# A nanobody against a BON domain-containing protein

The target is a BON domain-containing protein from a Planctomycetales bacterium, and the sequence used here may cover just one domain of it. The site combines a helix face with nearby loops.

Target sequence: MTTHTDDAQSANLVRQTIDGSQLQAWSRAIDVKCEQGTATLRGTLPSYYYKQLLQTLIRDLPGIKRVDNFVEVRTK

Starting nanobody (VHH): QVQLQESGGGLVQPGGSLRLSCAASGTSSSLYVMGWYRQAPGKERELVASITSNDITTYAESVEGRFTISRDNVKNTLYLQMNSLKPEDTAMYYCRDYVNQSWGQGTQVTVSS

Backbone model:
């Protein structure tokens, strides 16, 4: 038996996880869309370290089966 | 690093109730996104319930209506109230902190007549 988490609940989990992490300062720069277990991430982060951190935080969240990380890295 | 310690497990009859606790220590971090998982012998660890900082909860279908996840941010403690327990709820129960990527060591729940 597995948990069934709808898309809105998944997006909320992703958003809350970002807000509780080192990525909090860039939360408004990250767009999150969840569809049937796929989290699609877009927006801008200041480093590849933060882009990788975002991937790591999201991939194990309830209801997330796949992460499509399209966030752009802009150092300026 | 956050350390998580579960407690409150035990042996209970079908139909009974237990309340699990997960105490967090190590940092002043709040319990942002938390979950309870369980693992029965020979099975994969599965999500039982999760809760966010704004109290949005999820539940496995098998426990919905019977289990309630909650937390006390003053005590830095996550709870799982388990009512109407069934033999299939028998498992080791684990606390998960998603933001800090931490697991507890587990507490055993055994439901048998």
């Amino acid at each position: 038996m597995t948990t069934h988490t709808d898309d809105a609940q998944s997006a909320n989990l992703v958003r809350q996880t970002i807000d509780g992490s080192q990525l909090q300062a860039w939360s408004r720069a990250i767009d999150v869309k969840c569809e049937q277990g796929t989290a699609t991430l877009r927006g801008t982060l200041p480093s590849y370290y933060y882009k990788q951190l975002l991937q790591t935080l999201i991939r194990d969240l309830p209801g997330i089966k796949r992460v499509d990380n399209f966030v752009e890295v802009r150092t300026k | 690093q956050v350390q998580l310690q579960e407690s409150g497990g035990g042996l209970v009859q079908p139909g009974g109730s237990l309340r699990l606790s997960c105490a967090a220590s190590g940092t002043s971090s709040s319990l942002y996104v938390m979950g309870w998982y369980r693992q029965a012998p020979g099975k994969e660890r599965e999500l039982v319930a999760s809760i966010t900082s704004n109290d949005i909860t999820t539940y496995a279908e098998s426990v919905e209506g019977r289990f309630t996840i909650s937390r006390d941010n003053v005590k830095n403690t996550l709870y799982l109230q388990m009512n109407s327990l069934k033999p299939e709820d028998t498992a080791m129960y684990y606390c998960r902190d998603y933001v800090n990527q931490s697991w507890g060591q587990g507490t055993q729940v055994t439901v048998s007549s």

Residues are numbered sequentially along each chain, not by an antibody scheme. At the start, all three of the binder's CDR loops meet the target between L13 and S21. Binder Y98 lies against target L61 and P62, and the framework residue L47 against target T3 and P62.

All structures and binding effects described here come from modeling and have not been tested experimentally. Each round makes one edit to the incumbent, the best design so far.

## The binder's loops along the target helix

What does T52G, which removes a side chain from CDR2, do?

Computed binding goes up sharply, and this design becomes the incumbent. Threonine rested against target L13 and Q16, which glycine hardly reaches. The neighbors gain, however: binder S53 adds a backbone hydrogen bond and close contact with Q16, and binder N54 also hydrogen bonds to it. Removing the branched side chain probably lets the loop settle against the helix.

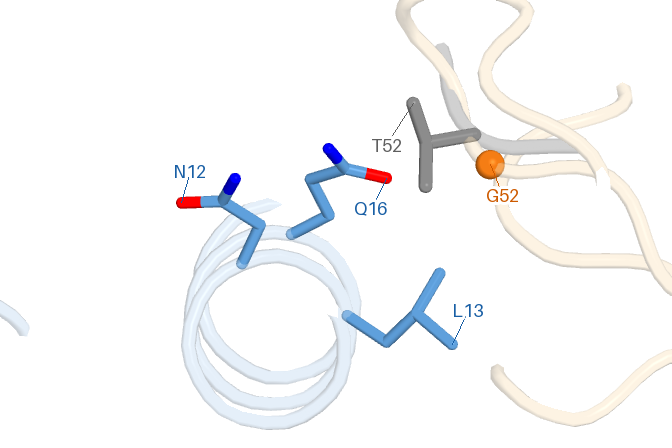
T52G beside target N12, L13 and Q16, with the old side chain in gray, the new residue in orange and the target's residues in blue. Throughout, dashed lines are the polar contacts of just the one model drawn; the text follows the consensus of the predictions, so the two can differ.

How does V99Y in CDR3 fare?

Predicted affinity is much lower, so valine stays. It sits against target T17, G20 and S21, where the helix gives way to a loop. The tyrosine variant cannot be placed reliably on the target, so its contacts are unknown, but the ring may be too large for this spot.

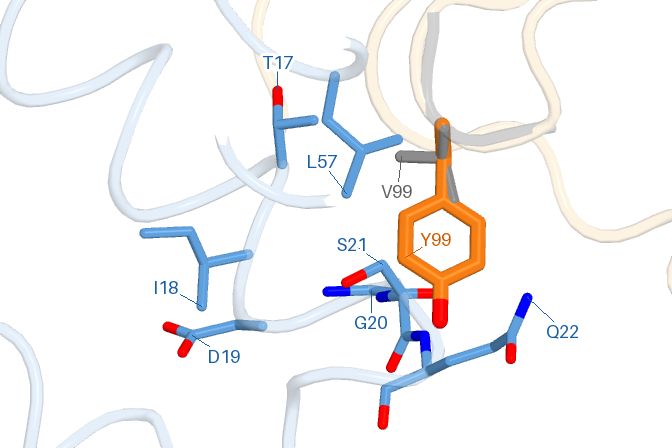
V99Y overlaid on the incumbent's pose, with target T17 through Q22 and L57.

What follows when T58P puts a proline in CDR2?

The edit is predicted to destabilize the complex and is dropped. Proline lies closer to target T5 and P62 than threonine did, binder V33 gains contact with target L13, and binder I56 with N12 and L13. Meanwhile, binder S53 loses its snug fit against target Q16. Proline's constrained backbone may shift the loop at a cost the added contacts do not repay.

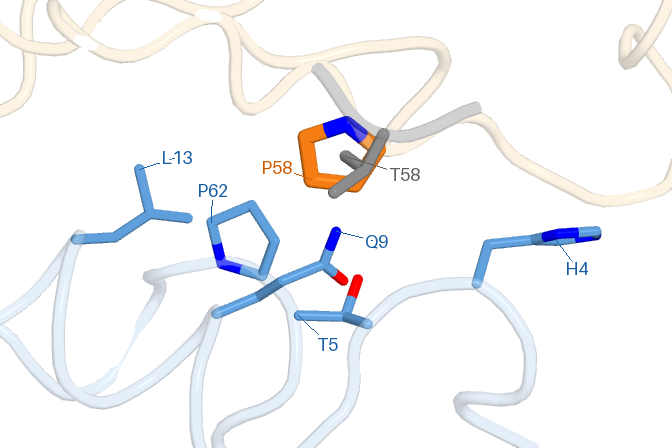
T58P with target H4, T5, Q9, L13 and P62.

Does Y32F, which takes a hydroxyl from CDR1, make a difference?

Computed binding is about the same, and the incumbent keeps tyrosine. Either ring rests on target G20, suggesting that the hydroxyl contributes little.

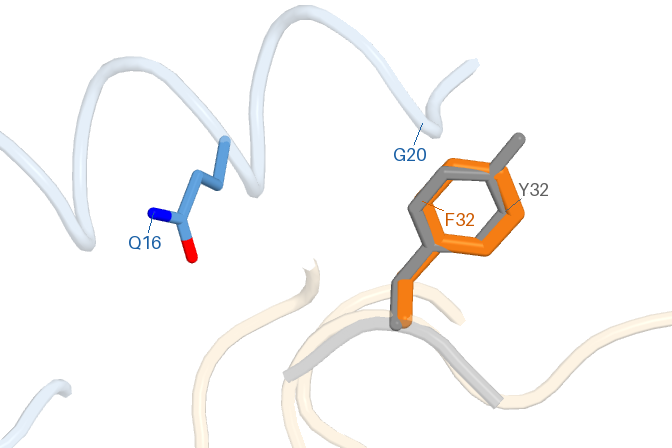
Y32F near target Q16 and G20.

## CDR2 and the helix from Q9 to Q16

What is the effect of N54Y?

This variant is expected to be a much weaker binder and is set aside. Asparagine's amide makes a hydrogen bond to target Q16, whereas tyrosine only grazes that residue. Tyrosine has a polar tip too, but probably holds it too far from the backbone to serve the same partner.

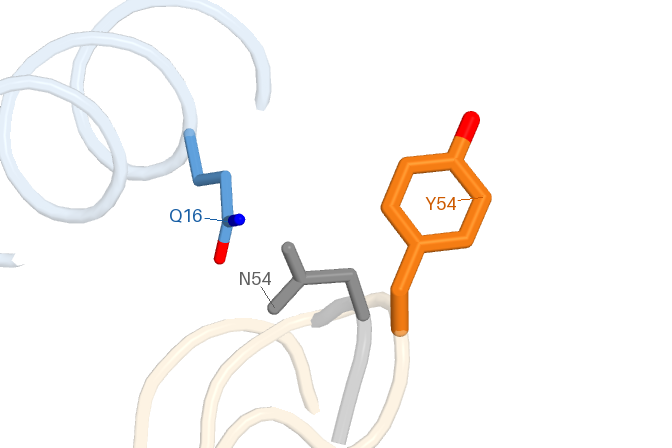
N54Y beside target Q16.

And the longer polar side chain of T57Q?

Predicted affinity hardly moves, so threonine remains. Both residues only brush target Q9, and glutamine's extra reach brings no new interaction.

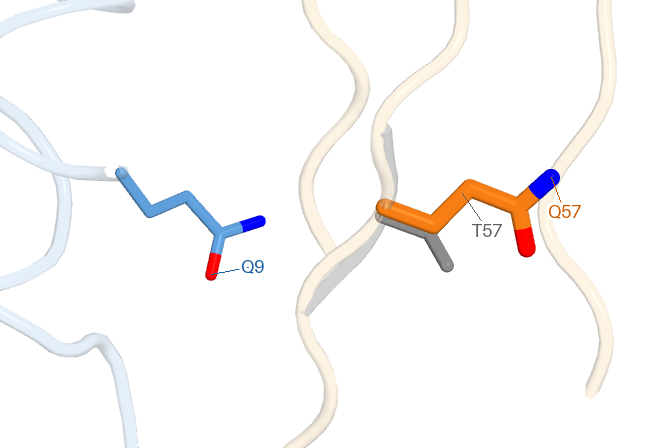
T57Q near target Q9.

How does the complex respond to S53H?

Its predicted stability is essentially unchanged, and serine is retained. Histidine gives up serine's side-chain hydrogen bond to target Q16 but preserves the backbone bond and the close contact. The side-chain bond may therefore be dispensable, or the larger ring may make up for it.

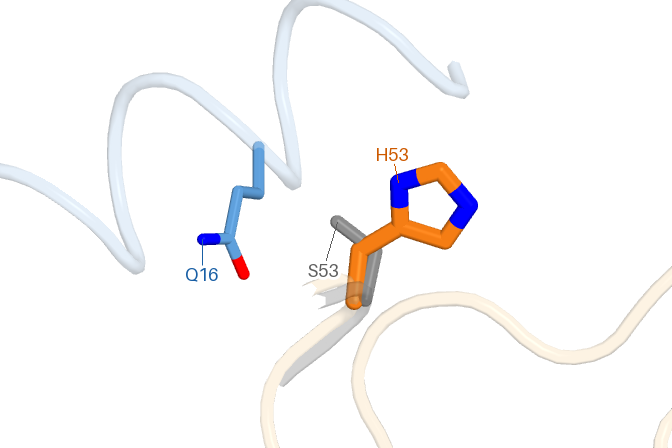
S53H beside target Q16.

What happens when N54D turns an amide into a carboxylate?

Predicted affinity is higher, and the incumbent now carries T52G+N54D. Asparagine bonded to target Q16 alone, while aspartate hydrogen bonds to both N12 and Q16. These two amides lie about one helical turn apart, and a carboxylate can accept a bond from each. That bridge plausibly contributes to the gain.

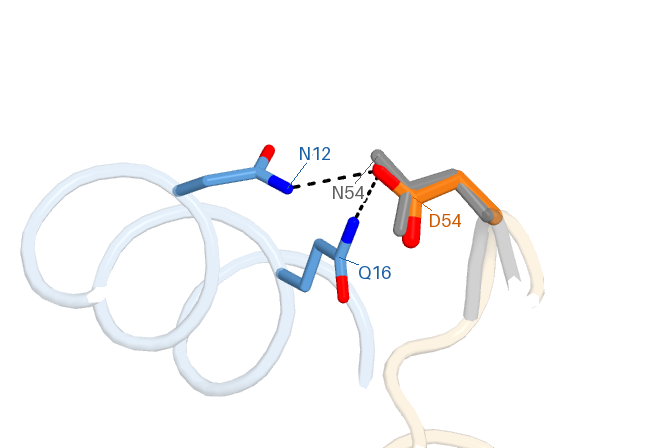
N54D with target N12 and Q16.

## CDR3 and CDR2 across the helix and adjoining loops

Where does V99T leave the design?

Computed binding goes down steeply, and the edit is discarded. Valine fits against target T17, G20 and S21, but threonine holds on only to G20. The two are nearly the same shape, so the likely difficulty is a hydroxyl held by the branched side chain where a methyl group used to fit.

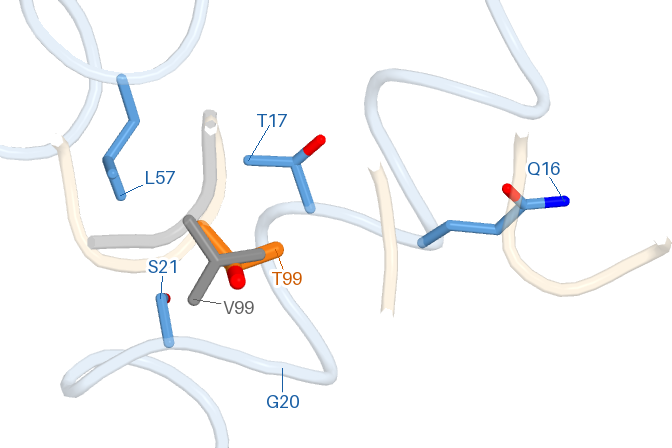
V99T among target Q16, T17, G20, S21 and L57.

What does the extra methyl group of S53T bring?

The variant is expected to bind about as well as the incumbent, which stays. Threonine reproduces serine's backbone bond, side-chain bond and close contact with target Q16. The methyl seems to be accommodated without adding anything.

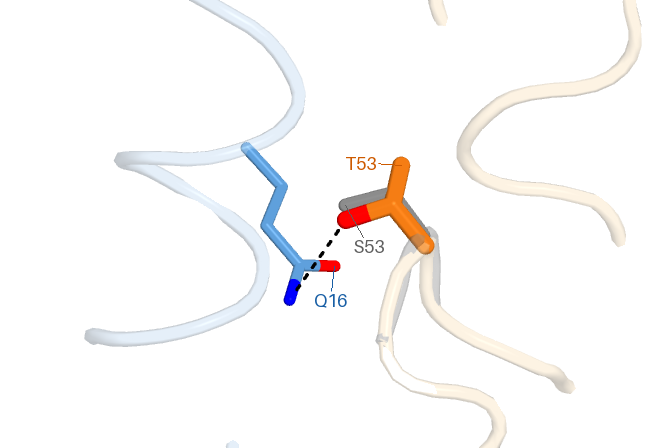
S53T beside target Q16.

What comes of Y98V in CDR3?

It is predicted to destabilize the complex severely and is not kept. Tyrosine spreads across the target loop of D60, L61 and P62, and flat aromatic rings often pair well with proline. The valine variant has no dependable modeled arrangement. Although hydrophobic, valine may be too short to cover this surface.

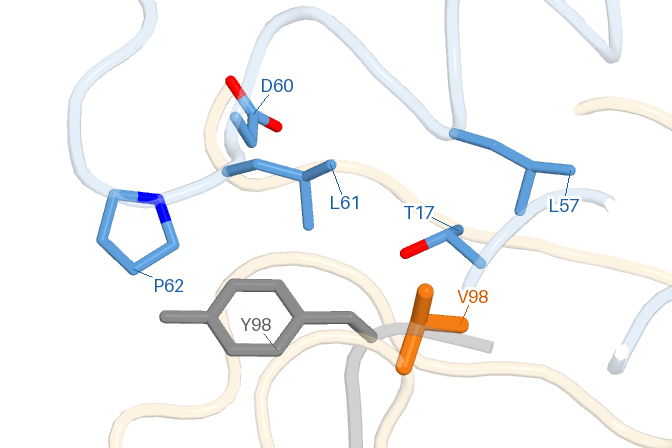
Y98V with target T17, L57 and D60 through P62.

Does the larger ring of Y59W, in CDR2, change anything?

Predicted affinity stays level, and tyrosine is kept. Both rings make only glancing contact with target T3. Elsewhere, binder Y37 gains a hydrogen bond to the backbone of target D60, and binder T58 meets target T5. D60 in turn loses its salt bridge with binder R96 and its contact with binder Y98. These shifts may roughly cancel.

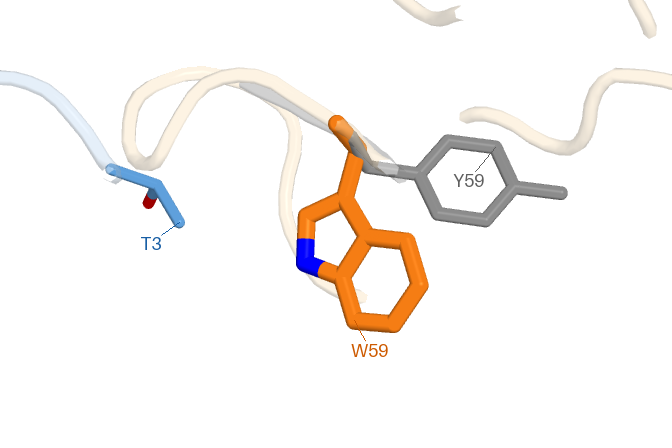
Y59W near target T3.

What if D54A trims the side chain to a methyl group?

Computed binding falls a long way, so aspartate stays. Alanine cannot form the side-chain hydrogen bonds to target N12 and Q16, and it scarcely reaches Q16. The salt bridge from binder R96 to target D60 also disappears, while binder T58 gains contact with target T5. The missing bonds at position 54 are the most direct explanation.

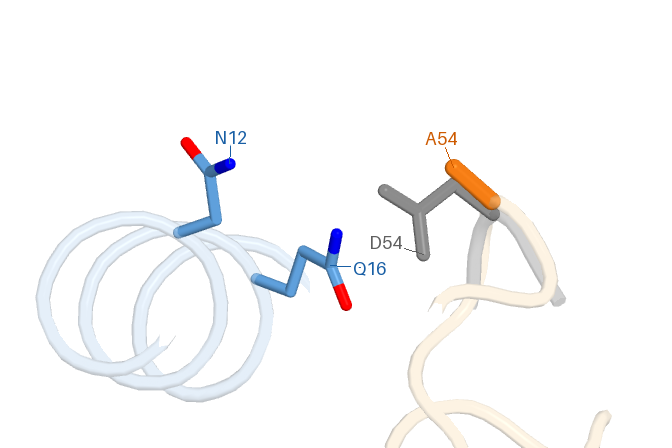
D54A with target N12 and Q16.

How does a bulkier hydrophobic residue, D54I, compare with the incumbent?

Predicted affinity is far lower, and this edit is dropped too. Isoleucine skims target Q16 and makes neither hydrogen bond, while binder T58 again meets target T5. This time the R96 salt bridge survives, which strengthens the inference that the polar group at position 54 is what matters.

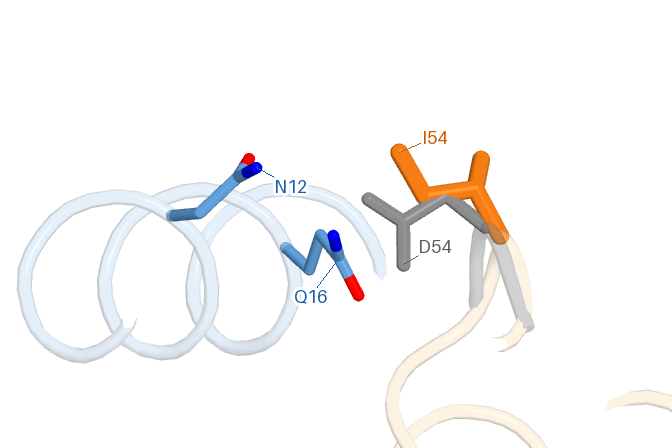
D54I with target N12 and Q16.

## CDR3 and CDR1 around target P62 and G20

What does the negative charge of Y98D do?

The variant is expected to be a far weaker binder and is rejected. No trustworthy bound structure emerges for it. Aspartate lacks the ring that covered target D60, L61 and P62, and it could also be repelled by D60.

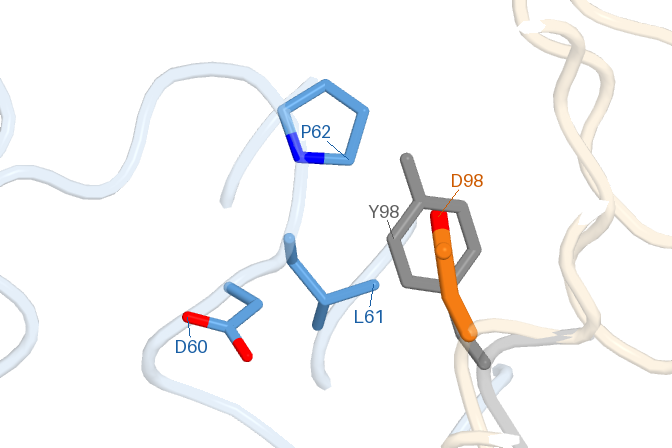
Y98D overlaid on the incumbent's pose, with target D60, L61 and P62.

And a small, uncharged residue, Y98S?

Computed binding drops heavily, leaving tyrosine in place. Once more, the binder's position on the target is uncertain. Hydrophobic, charged and neutral polar replacements have now fared alike, which points to their shared loss of a broad ring over target D60 through P62.

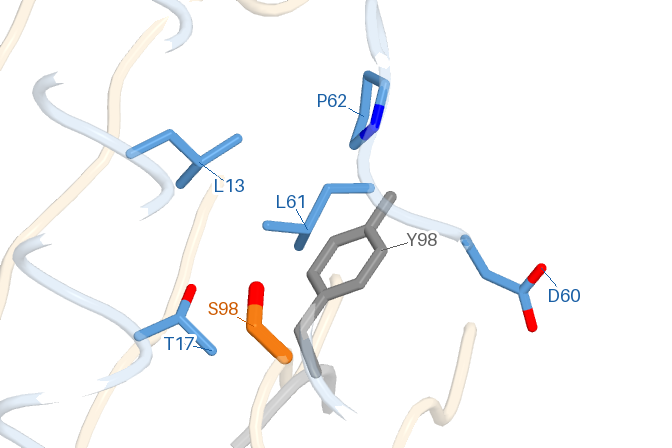
Y98S with target L13, T17 and D60 through P62.

What is the result of Y32N, which swaps a CDR1 ring for an amide?

Predicted affinity is much the same, and the incumbent stands. Tyrosine lies against target G20, whereas asparagine is only just in reach of it. Close aromatic contact here appears to be optional.

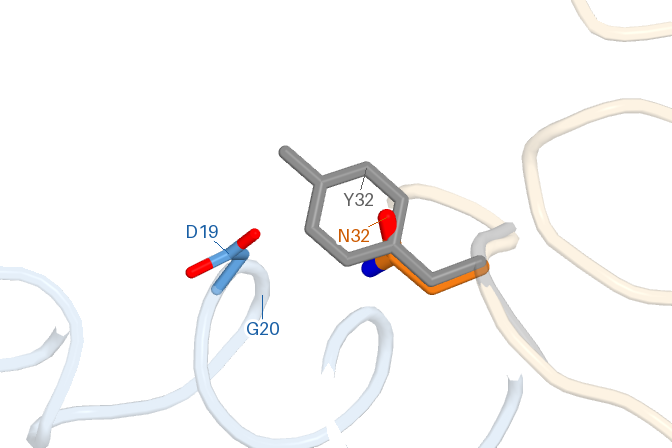
Y32N near target D19 and G20.

How does V99S turn out?

Computed binding holds roughly steady, so valine is retained. Serine maintains contact with target T17, G20 and S21 and adds a hydrogen bond to the T17 backbone. Being unbranched, it may orient its hydroxyl in a way threonine could not. Elsewhere there are trades: binder Y32 and V33 gain contact with target D19 and T17, respectively, while binder D54 loses its bond to target N12, and binder R96 and Y98 let go of target D60.

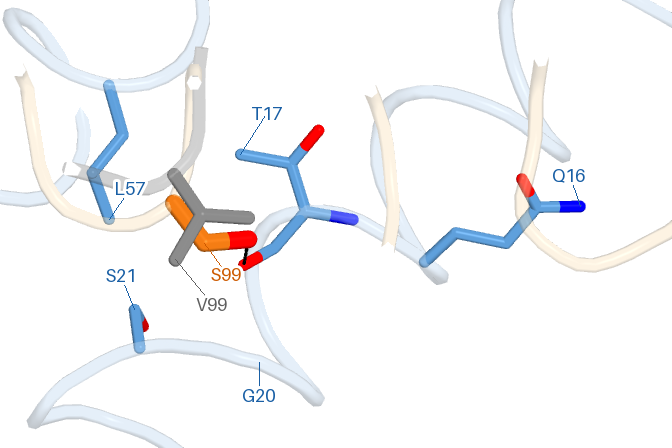
V99S among target Q16, T17, G20, S21 and L57.

What happens with Y32D?

The edit is predicted to destabilize the complex greatly and is not adopted. Tyrosine rested on target G20, but the aspartate variant cannot be positioned with confidence, so contacts do not explain the result. Since the similarly sized asparagine was tolerated, charge is the likely cause, perhaps through repulsion by nearby target D19.

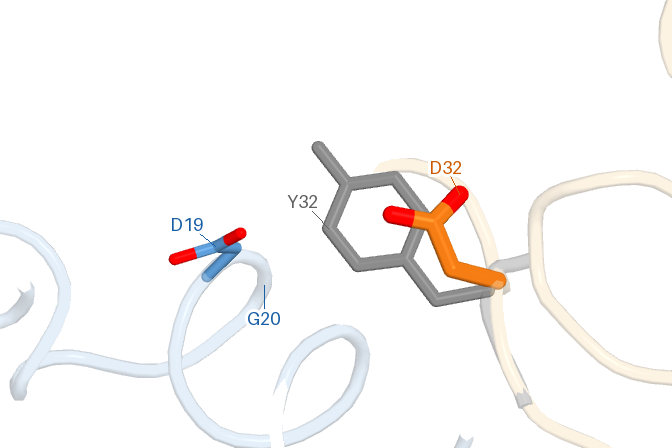
Y32D overlaid on the incumbent's pose, with target D19 and G20.

## The whole interface

The best design overall is T52G+N54D. Its predicted affinity is much higher than the starting nanobody's, and its interface is modeled with confidence.

Final sequence: QVQLQESGGGLVQPGGSLRLSCAASGTSSSLYVMGWYRQAPGKERELVASIGSDDITTYAESVEGRFTISRDNVKNTLYLQMNSLKPEDTAMYYCRDYVNQSWGQGTQVTVSS

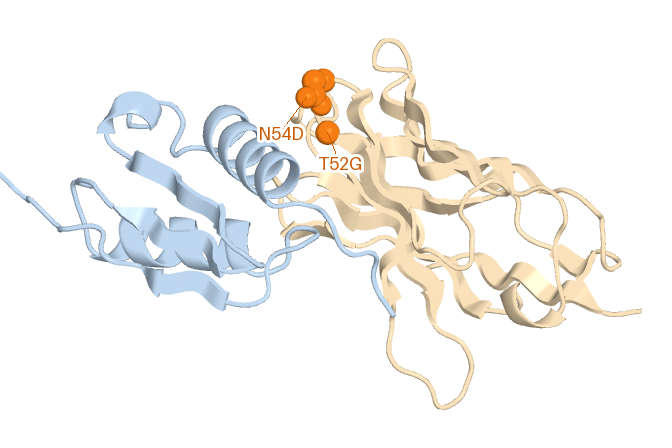
The final complex, with the target in pale blue, the binder in pale orange and the T52G+N54D positions as orange spheres.

What does this target want from a binder?

Along the target helix, the predictions favor a close-fitting, polar CDR2. Glycine at binder position 52 appears to let its neighbors engage target Q16. Position 54 does best with a short hydrogen-bond acceptor, with aspartate, which reaches target N12 and Q16, ahead of asparagine. Position 53 accepts serine, threonine or histidine, all of which keep the backbone bond to Q16.

In CDR3, the predictions favor the broad ring of Y98 over target D60, L61 and P62. Position 99 suits a small residue that meets target T17, G20 and S21 together, either valine or a hydrogen-bonding serine. Binder V33, L47, S50, I56, R96 and Q101 complete the modeled interface but were never edited, so their preferences are unknown. The edits at peripheral positions 57 and 59 made little difference, and position 32 tolerated both neutral replacements.

The predictions argue against alanine, isoleucine or tyrosine at binder position 54, small replacements for the ring at 98, tyrosine or threonine at 99, proline at 58 and aspartate at 32.